# Nanobody substitutions against a PepSY domain-containing protein

The target is a PepSY domain-containing protein from Rhodovarius crocodyli.

Target sequence: MRRMLTIAGMGTLLLLGATHLAPAADDHERARRAFEAGEIRSLAEILTTVEERYLGRVIEAELEREDGIWQYEIKVQPPTGRPYKVEVNATTGEILRASGQAQERPR

Starting nanobody, numbered sequentially along the chain: EVQLVESGGGLVQAGGSLRLSCAASGSISNILAMGWYRQAPGKQRVVVASIDSFGFISYSNSVKGRFTISRDNAKNTVYLQMNSLKPEDTAVYYCWLLGIASGRYWGQGTQVTVSS

Every structure and binding call here comes from prediction rather than measurement.

## Trial 1: valine in place of Ser53, glycine in place of Ala101

The predicted call on these two binder substitutions is enhanced binding. In CDR2, Ser53 has no stable contact, whereas valine offers a hydrophobic surface to the target's Ile7. In CDR3, Ala101 only grazes target Ile59, while glycine makes a backbone hydrogen bond to target Arg57, perhaps helped by its flexibility. Either could account for the gain, and both are carried forward.

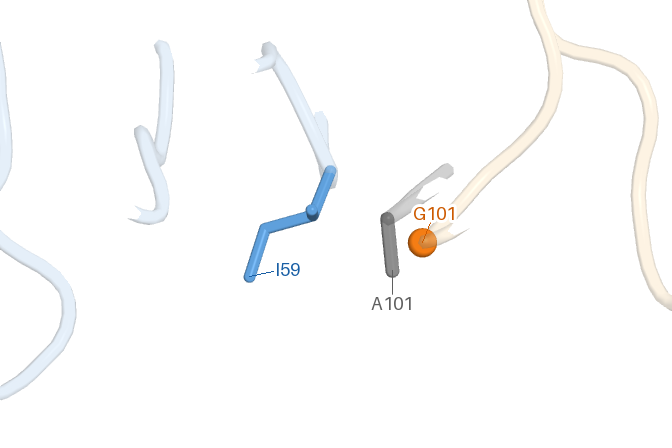
Glycine (orange) in place of Ala101 (gray) near target Ile59 (blue), with the old binder laid onto the new pose. The close-ups each come from a single predicted structure, whose polar contacts are dashed; some don't hold up in repeat predictions, and the text doesn't count them.

## Trial 2: serine in place of Asp52, tyrosine in place of Leu98, alanine in place of Ile100

Should these substitutions be adopted, the target is expected to be held far more tightly. The binder's Leu98 touches only target Leu47. Tyrosine also reaches Glu51 and Val58, and forms hydrogen bonds to Glu51 and the Val58 backbone, so it suits a patch that mixes hydrophobic and polar groups.

The smaller Ser52 and Ala100 keep their predecessors' contacts with target Leu43 and Ile59, respectively. Binder Phe56 trades target Leu63 for His28, and binder Arg104 loses its salt bridge to Glu51. Tyrosine is the likeliest contributor, though it is not isolated. All three substitutions are kept.

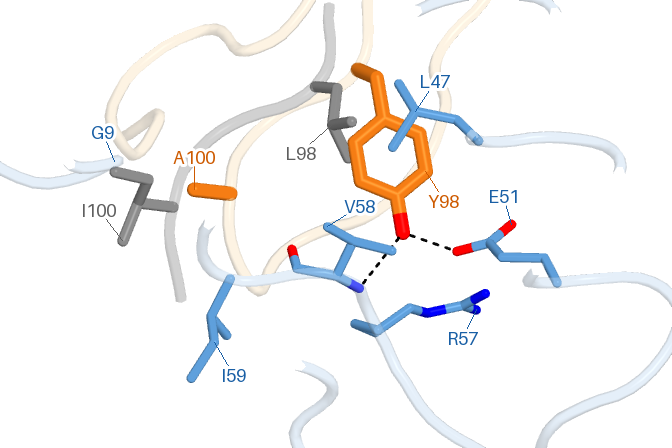
Tyrosine in place of Leu98 and alanine in place of Ile100, with target Leu47, Glu51, Val58 and Ile59.

## Trial 3: serine in place of Asn30, phenylalanine in place of Ala100

As far as predicted binding goes, this pair is detrimental. Neither residue at CDR1 position 30 engages the target steadily. Phe100 extends alanine's contact with target Ile59 to Glu60, and binder Arg104 regains its salt bridge. Added contacts do not explain a loss, though a bulky ring may sit poorly beside a carboxylate. The pair is dropped.

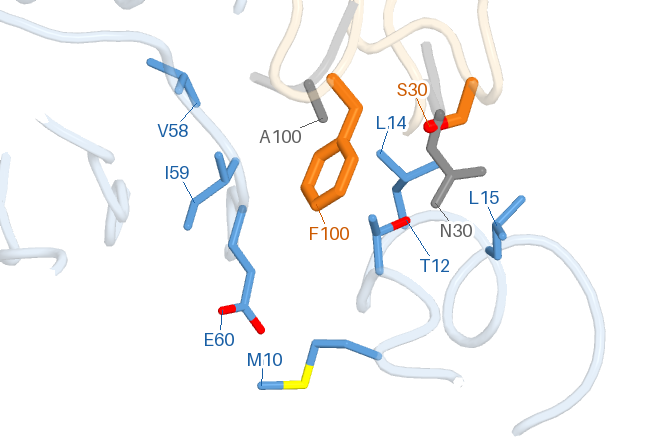
Phenylalanine in place of Ala100 and serine in place of Asn30, with target residues including Val58, Ile59 and Glu60.

## Trial 4: tyrosine in place of Phe56, tryptophan in place of Ile57, lysine in place of Ala100

The computed outcome, compared with the best design so far, is a loss of binding. The binder's Phe56 lies against target His28, Ala31, Arg32 and Phe35. Tyrosine gives up His28 and gains a hydrogen bond to target Tyr72. Trp57, like isoleucine, merely brushes target Phe35, while Lys100 loosens the contact with Ile59. The Arg104 salt bridge returns, but apparently cannot offset the poorer packing. None is kept.

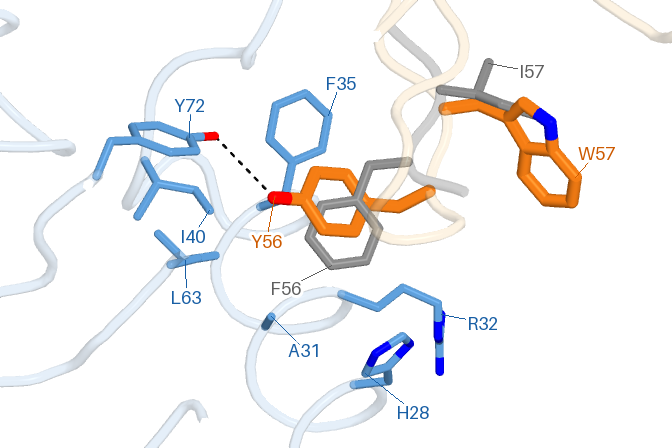
Tyrosine in place of Phe56 and tryptophan in place of Ile57, with target His28, Ala31, Arg32, Phe35 and Tyr72.

## Trial 5: valine in place of Ile57, phenylalanine in place of Tyr98

This variant may well bind less tightly than the best design so far, according to the prediction. Binder position 57 stays marginal. Without the hydroxyl, Phe98 rests against target Ala44 and Leu47, losing Glu51, Val58 and the hydrogen bonds to them. New contacts from binder Phe56 to Leu63 and Ser58 to Phe35 do not compensate. The result suggests that the hydroxyl matters, and the variant is set aside.

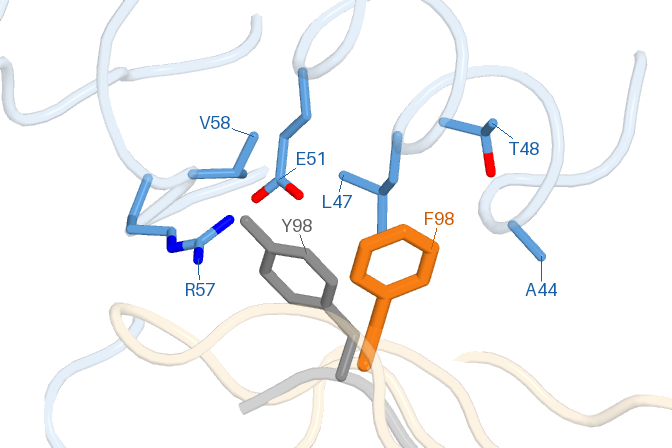
Phenylalanine in place of Tyr98, with target Ala44, Leu47, Glu51 and Val58.

## Trial 6: serine in place of Asn30, glycine in place of Ser58, asparagine in place of Gly103

Here the predicted call is greatly reduced binding. Binder position 30 still has no steady partner, Gly58 loses serine's faint contact with target Ser42, and Asn103 loses glycine's with target Arg57. Binder Phe56 gains Leu63, but Tyr98 no longer bonds to the target's Val58 backbone. Replacing Gly103 may reshape CDR3, although the cause is not isolated. All three are discarded.

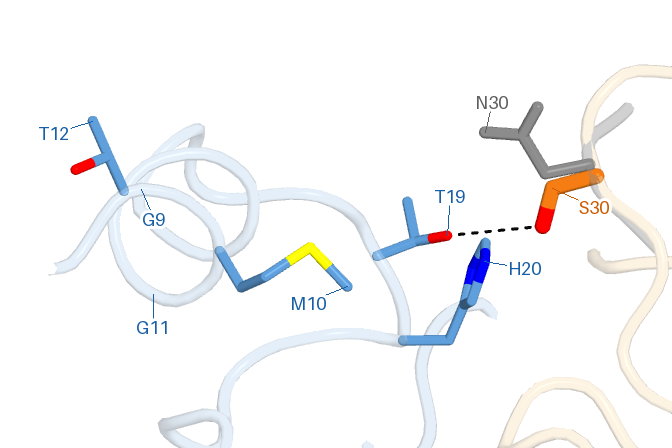
Serine in place of Asn30, with target Gly9 to Thr12, Thr19 and His20.

## Trial 7: arginine in place of Asn30, valine in place of Ala100, alanine in place of Gly101

With these adopted, the target is predicted to be held about equally tightly. Arg30 finds no stable partner, and Val100 meets target Ile59 as alanine does. In the best design so far, binder Gly101 bonds backbone to backbone with target Val58, and alanine preserves that bond. Slightly larger residues seem tolerated here, but none is adopted.

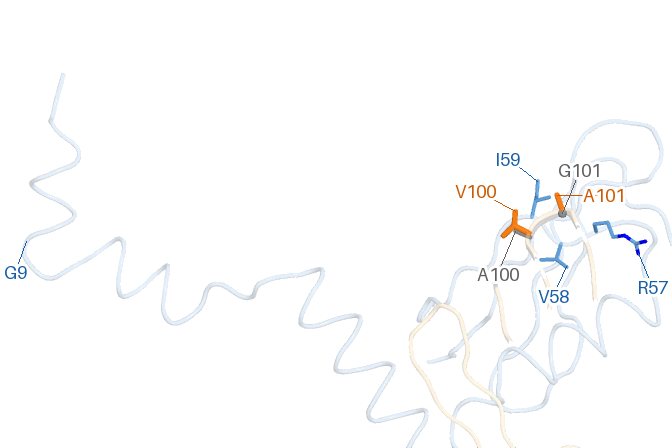
Alanine in place of Gly101 and valine in place of Ala100, with target Arg57, Val58 and Ile59.

## Trial 8: aspartate in place of Ser52, isoleucine in place of Tyr98, serine in place of Gly101

For binding the target, this set is modelled as detrimental. Ile98 retains only target Leu47, since an aliphatic side chain cannot supply tyrosine's hydrogen bonds. Asp52 still touches target Leu43, and Ser101 keeps the Val58 bond while adding a backbone bond to target Arg57. Binder Phe56 regains Leu63 and Arg104 its salt bridge. Losing tyrosine probably outweighs these additions, and the set is dropped.

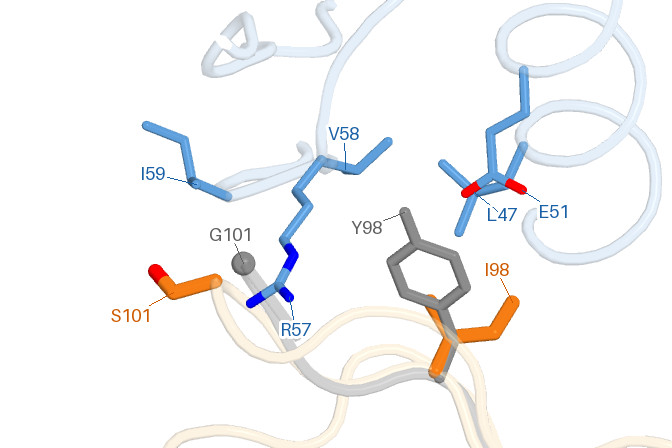
Isoleucine in place of Tyr98 and serine in place of Gly101, with target Leu47, Glu51, Arg57 and Val58.

## Trial 9: valine in place of Ser52, threonine in place of Ser58, proline in place of Gly103

The predicted outcome against the best design so far is a large loss. The variant has no reliable binding pose, so its contacts cannot be read. Branching at binder position 52 could crowd target Leu43, or proline could constrain CDR3, but both ideas are conjecture. Nothing is carried forward.

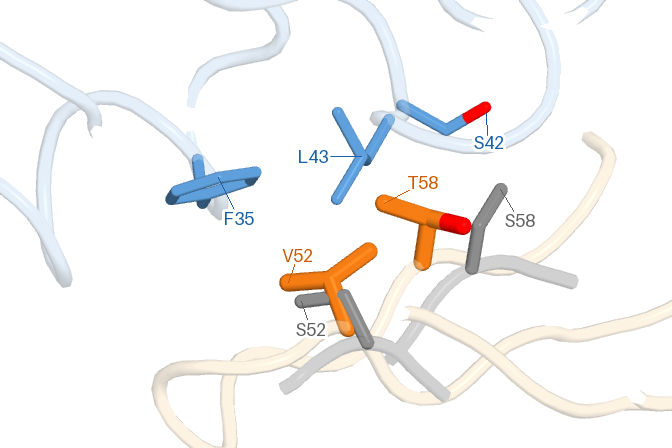
Threonine in place of Ser58 and valine in place of Ser52, with target Phe35, Ser42 and Leu43.

## Trial 10: valine in place of Met34, glutamate in place of Ser58, isoleucine in place of Gly99

Taken as a whole, this variant is predicted to bind more tightly than the best design so far. The binder's Ser58 only skims target Phe35 and Ser42, whereas the longer glutamate lies against Ser42 and forms a hydrogen bond with it. Position 34 has no steady target contact before or after, and position 99 remains at the fringe of target Val58. Glutamate offers the visible explanation, though the others may help shape the binder. All three are carried forward.

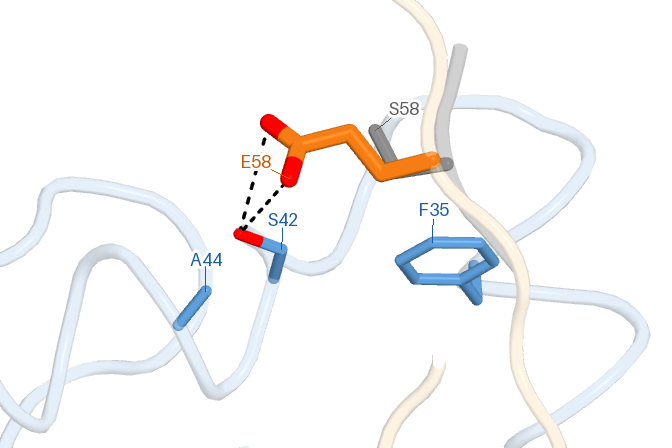
Glutamate in place of Ser58, with target Phe35, Ser42 and Ala44.

## Trial 11: glycine in place of Leu32, arginine in place of Tyr98, leucine in place of Arg104

The predicted call for this trio is sharply reduced binding, with no dependable pose. In the best design so far, binder Leu32 and Tyr98 together cover target Leu47 and Val58, and Arg104 bonds to target Thr48. Stripping away hydrophobic cover, introducing a charge and removing a hydrogen-bond donor plausibly dismantle this part of the interface. The trio is discarded.

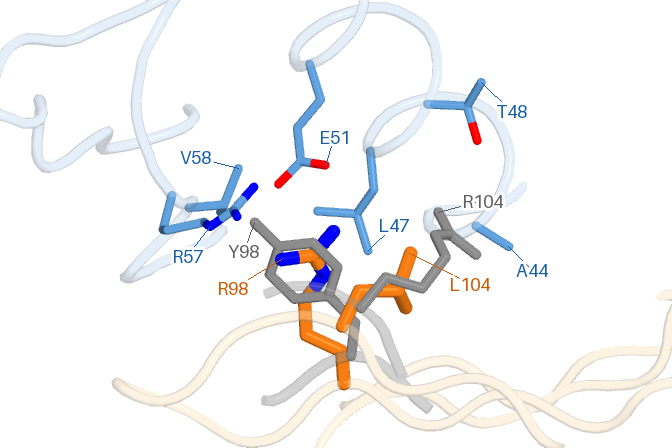
Arginine in place of Tyr98 and leucine in place of Arg104, laid onto the earlier design's pose, with target Leu47, Thr48, Glu51 and Val58.

## Trial 12: methionine in place of Phe54, aspartate in place of Ile57, arginine in place of Gly101

Should these be adopted, the modelled hold on the target weakens. The binder's Phe54 nestles among target Leu43, Ala61, Glu62, Leu63 and Tyr72, with a backbone hydrogen bond to His28. Methionine loses Leu43 and that bond, suggesting that a ring fills the site better. Asp57 stays peripheral. Arg101 keeps the Val58 bond, touches target Ile59 and bonds to Gln77, without rescuing the variant. None is kept.

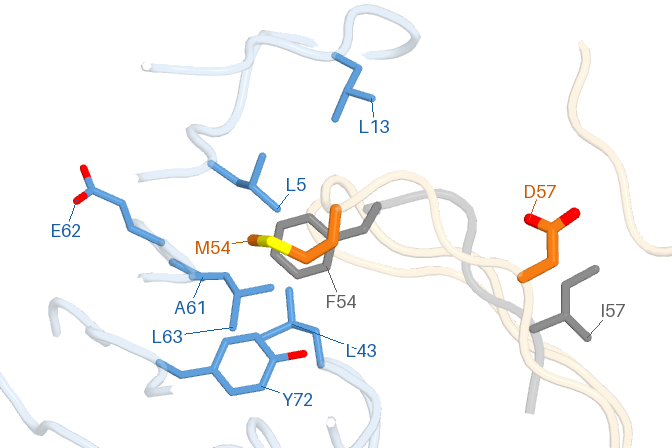
Methionine in place of Phe54 and aspartate in place of Ile57, with target Leu43, Ala61, Glu62, Leu63 and Tyr72.

## Trial 13: tyrosine in place of Phe56, threonine in place of Ile57, phenylalanine in place of Tyr98

As far as computed binding goes, this combination is strongly detrimental. Phe98 keeps tyrosine's packing partners this time but lacks its hydrogen bonds. Tyr56 gains target Ile40 and Ser42 and bonds to Tyr72 and the Leu43 backbone, yet both it and binder Phe54 lose His28. Thr57 remains marginal, and binder Glu58 picks up Phe35. The new hydrogen bonds seem a poor exchange for the old, and the combination is dropped.

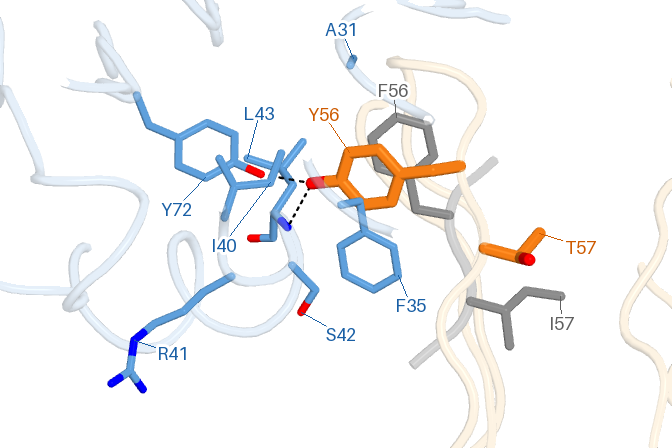
Tyrosine in place of Phe56 and threonine in place of Ile57, with target Phe35, Ile40, Ser42, Leu43 and Tyr72.

## Trial 14: tryptophan in place of Gly55, isoleucine in place of Ala100

Relative to the best design so far, the computed binding outcome is a large loss. Trp55, like glycine, has no steady target contact, and Ile100 keeps target Ile59 while adding Gly9. Binder Phe56, however, loses His28. Glycine may permit a tight turn that positions the binder's Phe54 and Phe56, and tryptophan could strain it. Neither substitution is kept.

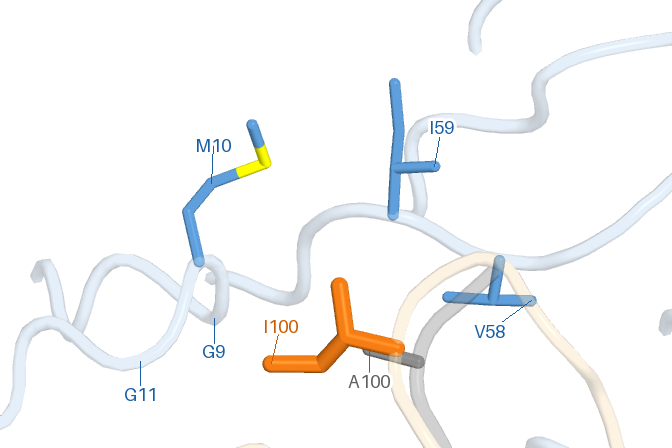
Isoleucine in place of Ala100, with target Gly9, Val58 and Ile59.

## Trial 15: tyrosine in place of Ser50, valine in place of Ala100, tyrosine in place of Gly103

The prediction is that this variant may well bind far less tightly than the best design so far. Where Ser50 grazes target Ser42 and Ala44, tyrosine bonds to the first and presses against the second. Contacts at binder positions 100 and 103 are unchanged, but the pose shifts. Binder Ser102 gains a bond to Glu51, while Leu32 loses Leu47 and Val58, and Phe56 loses His28. Added bulk may displace the binder, and the variant is set aside.

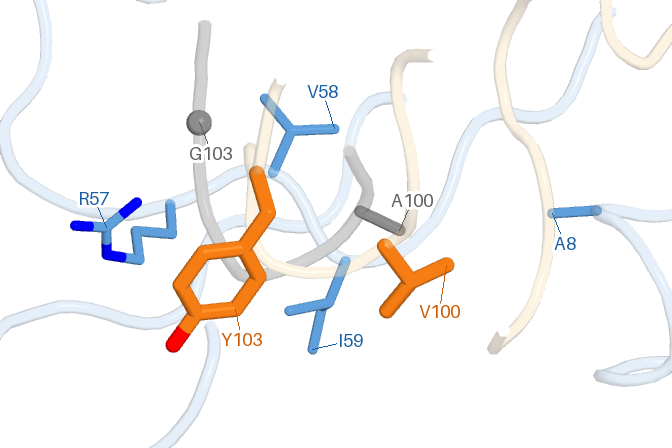
Valine in place of Ala100 and tyrosine in place of Gly103, with target Arg57, Val58 and Ile59.

## Trial 16: leucine in place of Val53, serine in place of Glu58, serine in place of Arg104

The predicted call on these substitutions is essentially unchanged binding. Val53 by now only brushes target Leu43, and leucine meets target Gly9 instead. The serines give up the hydrogen bonds to target Ser42 and Thr48. The pose shifts, with binder Trp96 gaining Leu47 and Phe54 losing Leu43. Those bonds appear dispensable in this setting, which cautions against crediting Glu58 alone for trial 10. None is adopted.

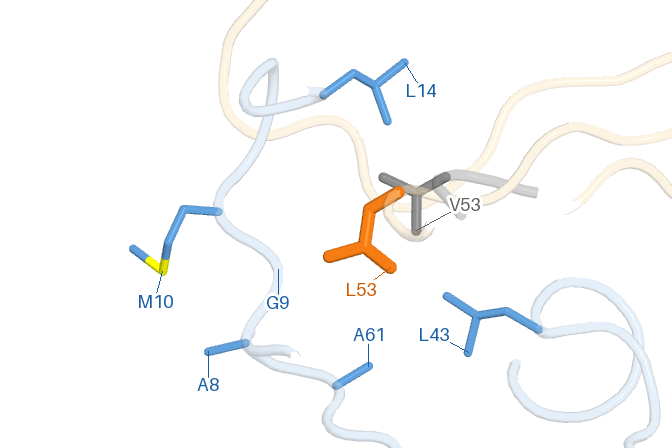
Leucine in place of Val53, with target Gly9, Leu43 and Ala61.

## Trial 17: tryptophan in place of Gly55, leucine in place of Glu58, valine in place of Ala100

With this set adopted, the target is expected to be held far more weakly. Leu58 touches target Phe35 and Ser42 but cannot make glutamate's hydrogen bond. Val100 keeps target Ile59, and Trp55 only grazes target Arg32. Since trial 7 tolerates Val100 and trial 16 tolerates losing the Ser42 bond, suspicion falls again on tryptophan. The set is dropped.

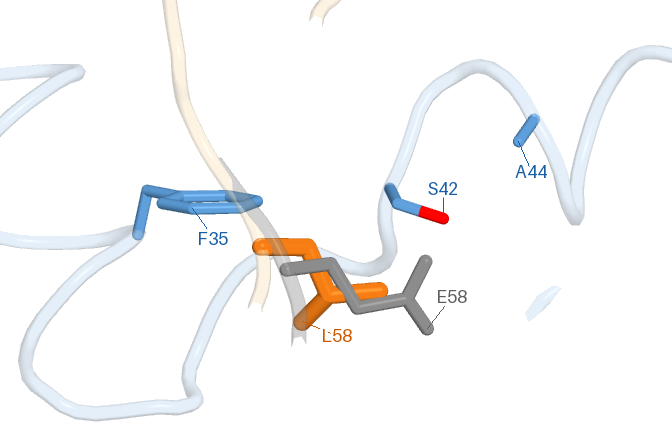
Leucine in place of Glu58, with target Phe35, Ser42 and Ala44.

## What this target wants from a binder

The best design overall comes from trial 10 and carries the substitutions of trials 1, 2 and 10. It is predicted to bind far better than the starting nanobody, through a confidently modelled interface.

Final sequence: EVQLVESGGGLVQAGGSLRLSCAASGSISNILAVGWYRQAPGKQRVVVASISVFGFIEYSNSVKGRFTISRDNAKNTVYLQMNSLKPEDTAVYYCWLYIAGSGRYWGQGTQVTVSS

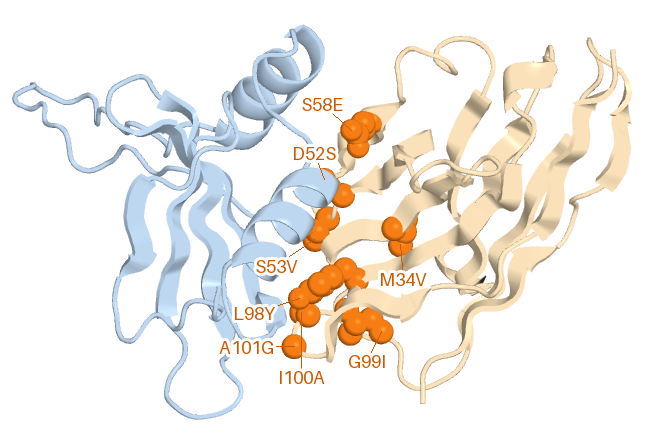
The final complex, with the target pale blue, the binder pale orange and the side chains that differ from the start as orange spheres.

In CDR2, the predictions favor phenylalanine at binder position 54, among target Leu43, Ala61, Leu63 and Tyr72, and at 56, against target His28, Ala31, Arg32 and Phe35. Small Ser52 fits beside target Leu43, and Glu58 is a useful but apparently optional partner for target Ser42.

In CDR3, they favor tyrosine at 98, with its ring against target Leu47 and hydrogen bonds to Glu51 and the Val58 backbone. Binder Leu32 shares that hydrophobic patch, Trp96 covers target Ala44, and Arg104 adds a less critical bond to Thr48. Position 100 suits a small nonpolar residue against target Ile59, while 101 contributes mainly through its backbone bond to Val58.

The predictions argue against replacing Tyr98, Phe54 or Phe56, putting large residues at 50 or 100, and replacing Gly55 or Gly103, although each of these changes comes with others. They also caution against chasing extra contacts, since the salt bridge from binder Arg104 to target Glu51 repeatedly appears in variants predicted to bind more weakly.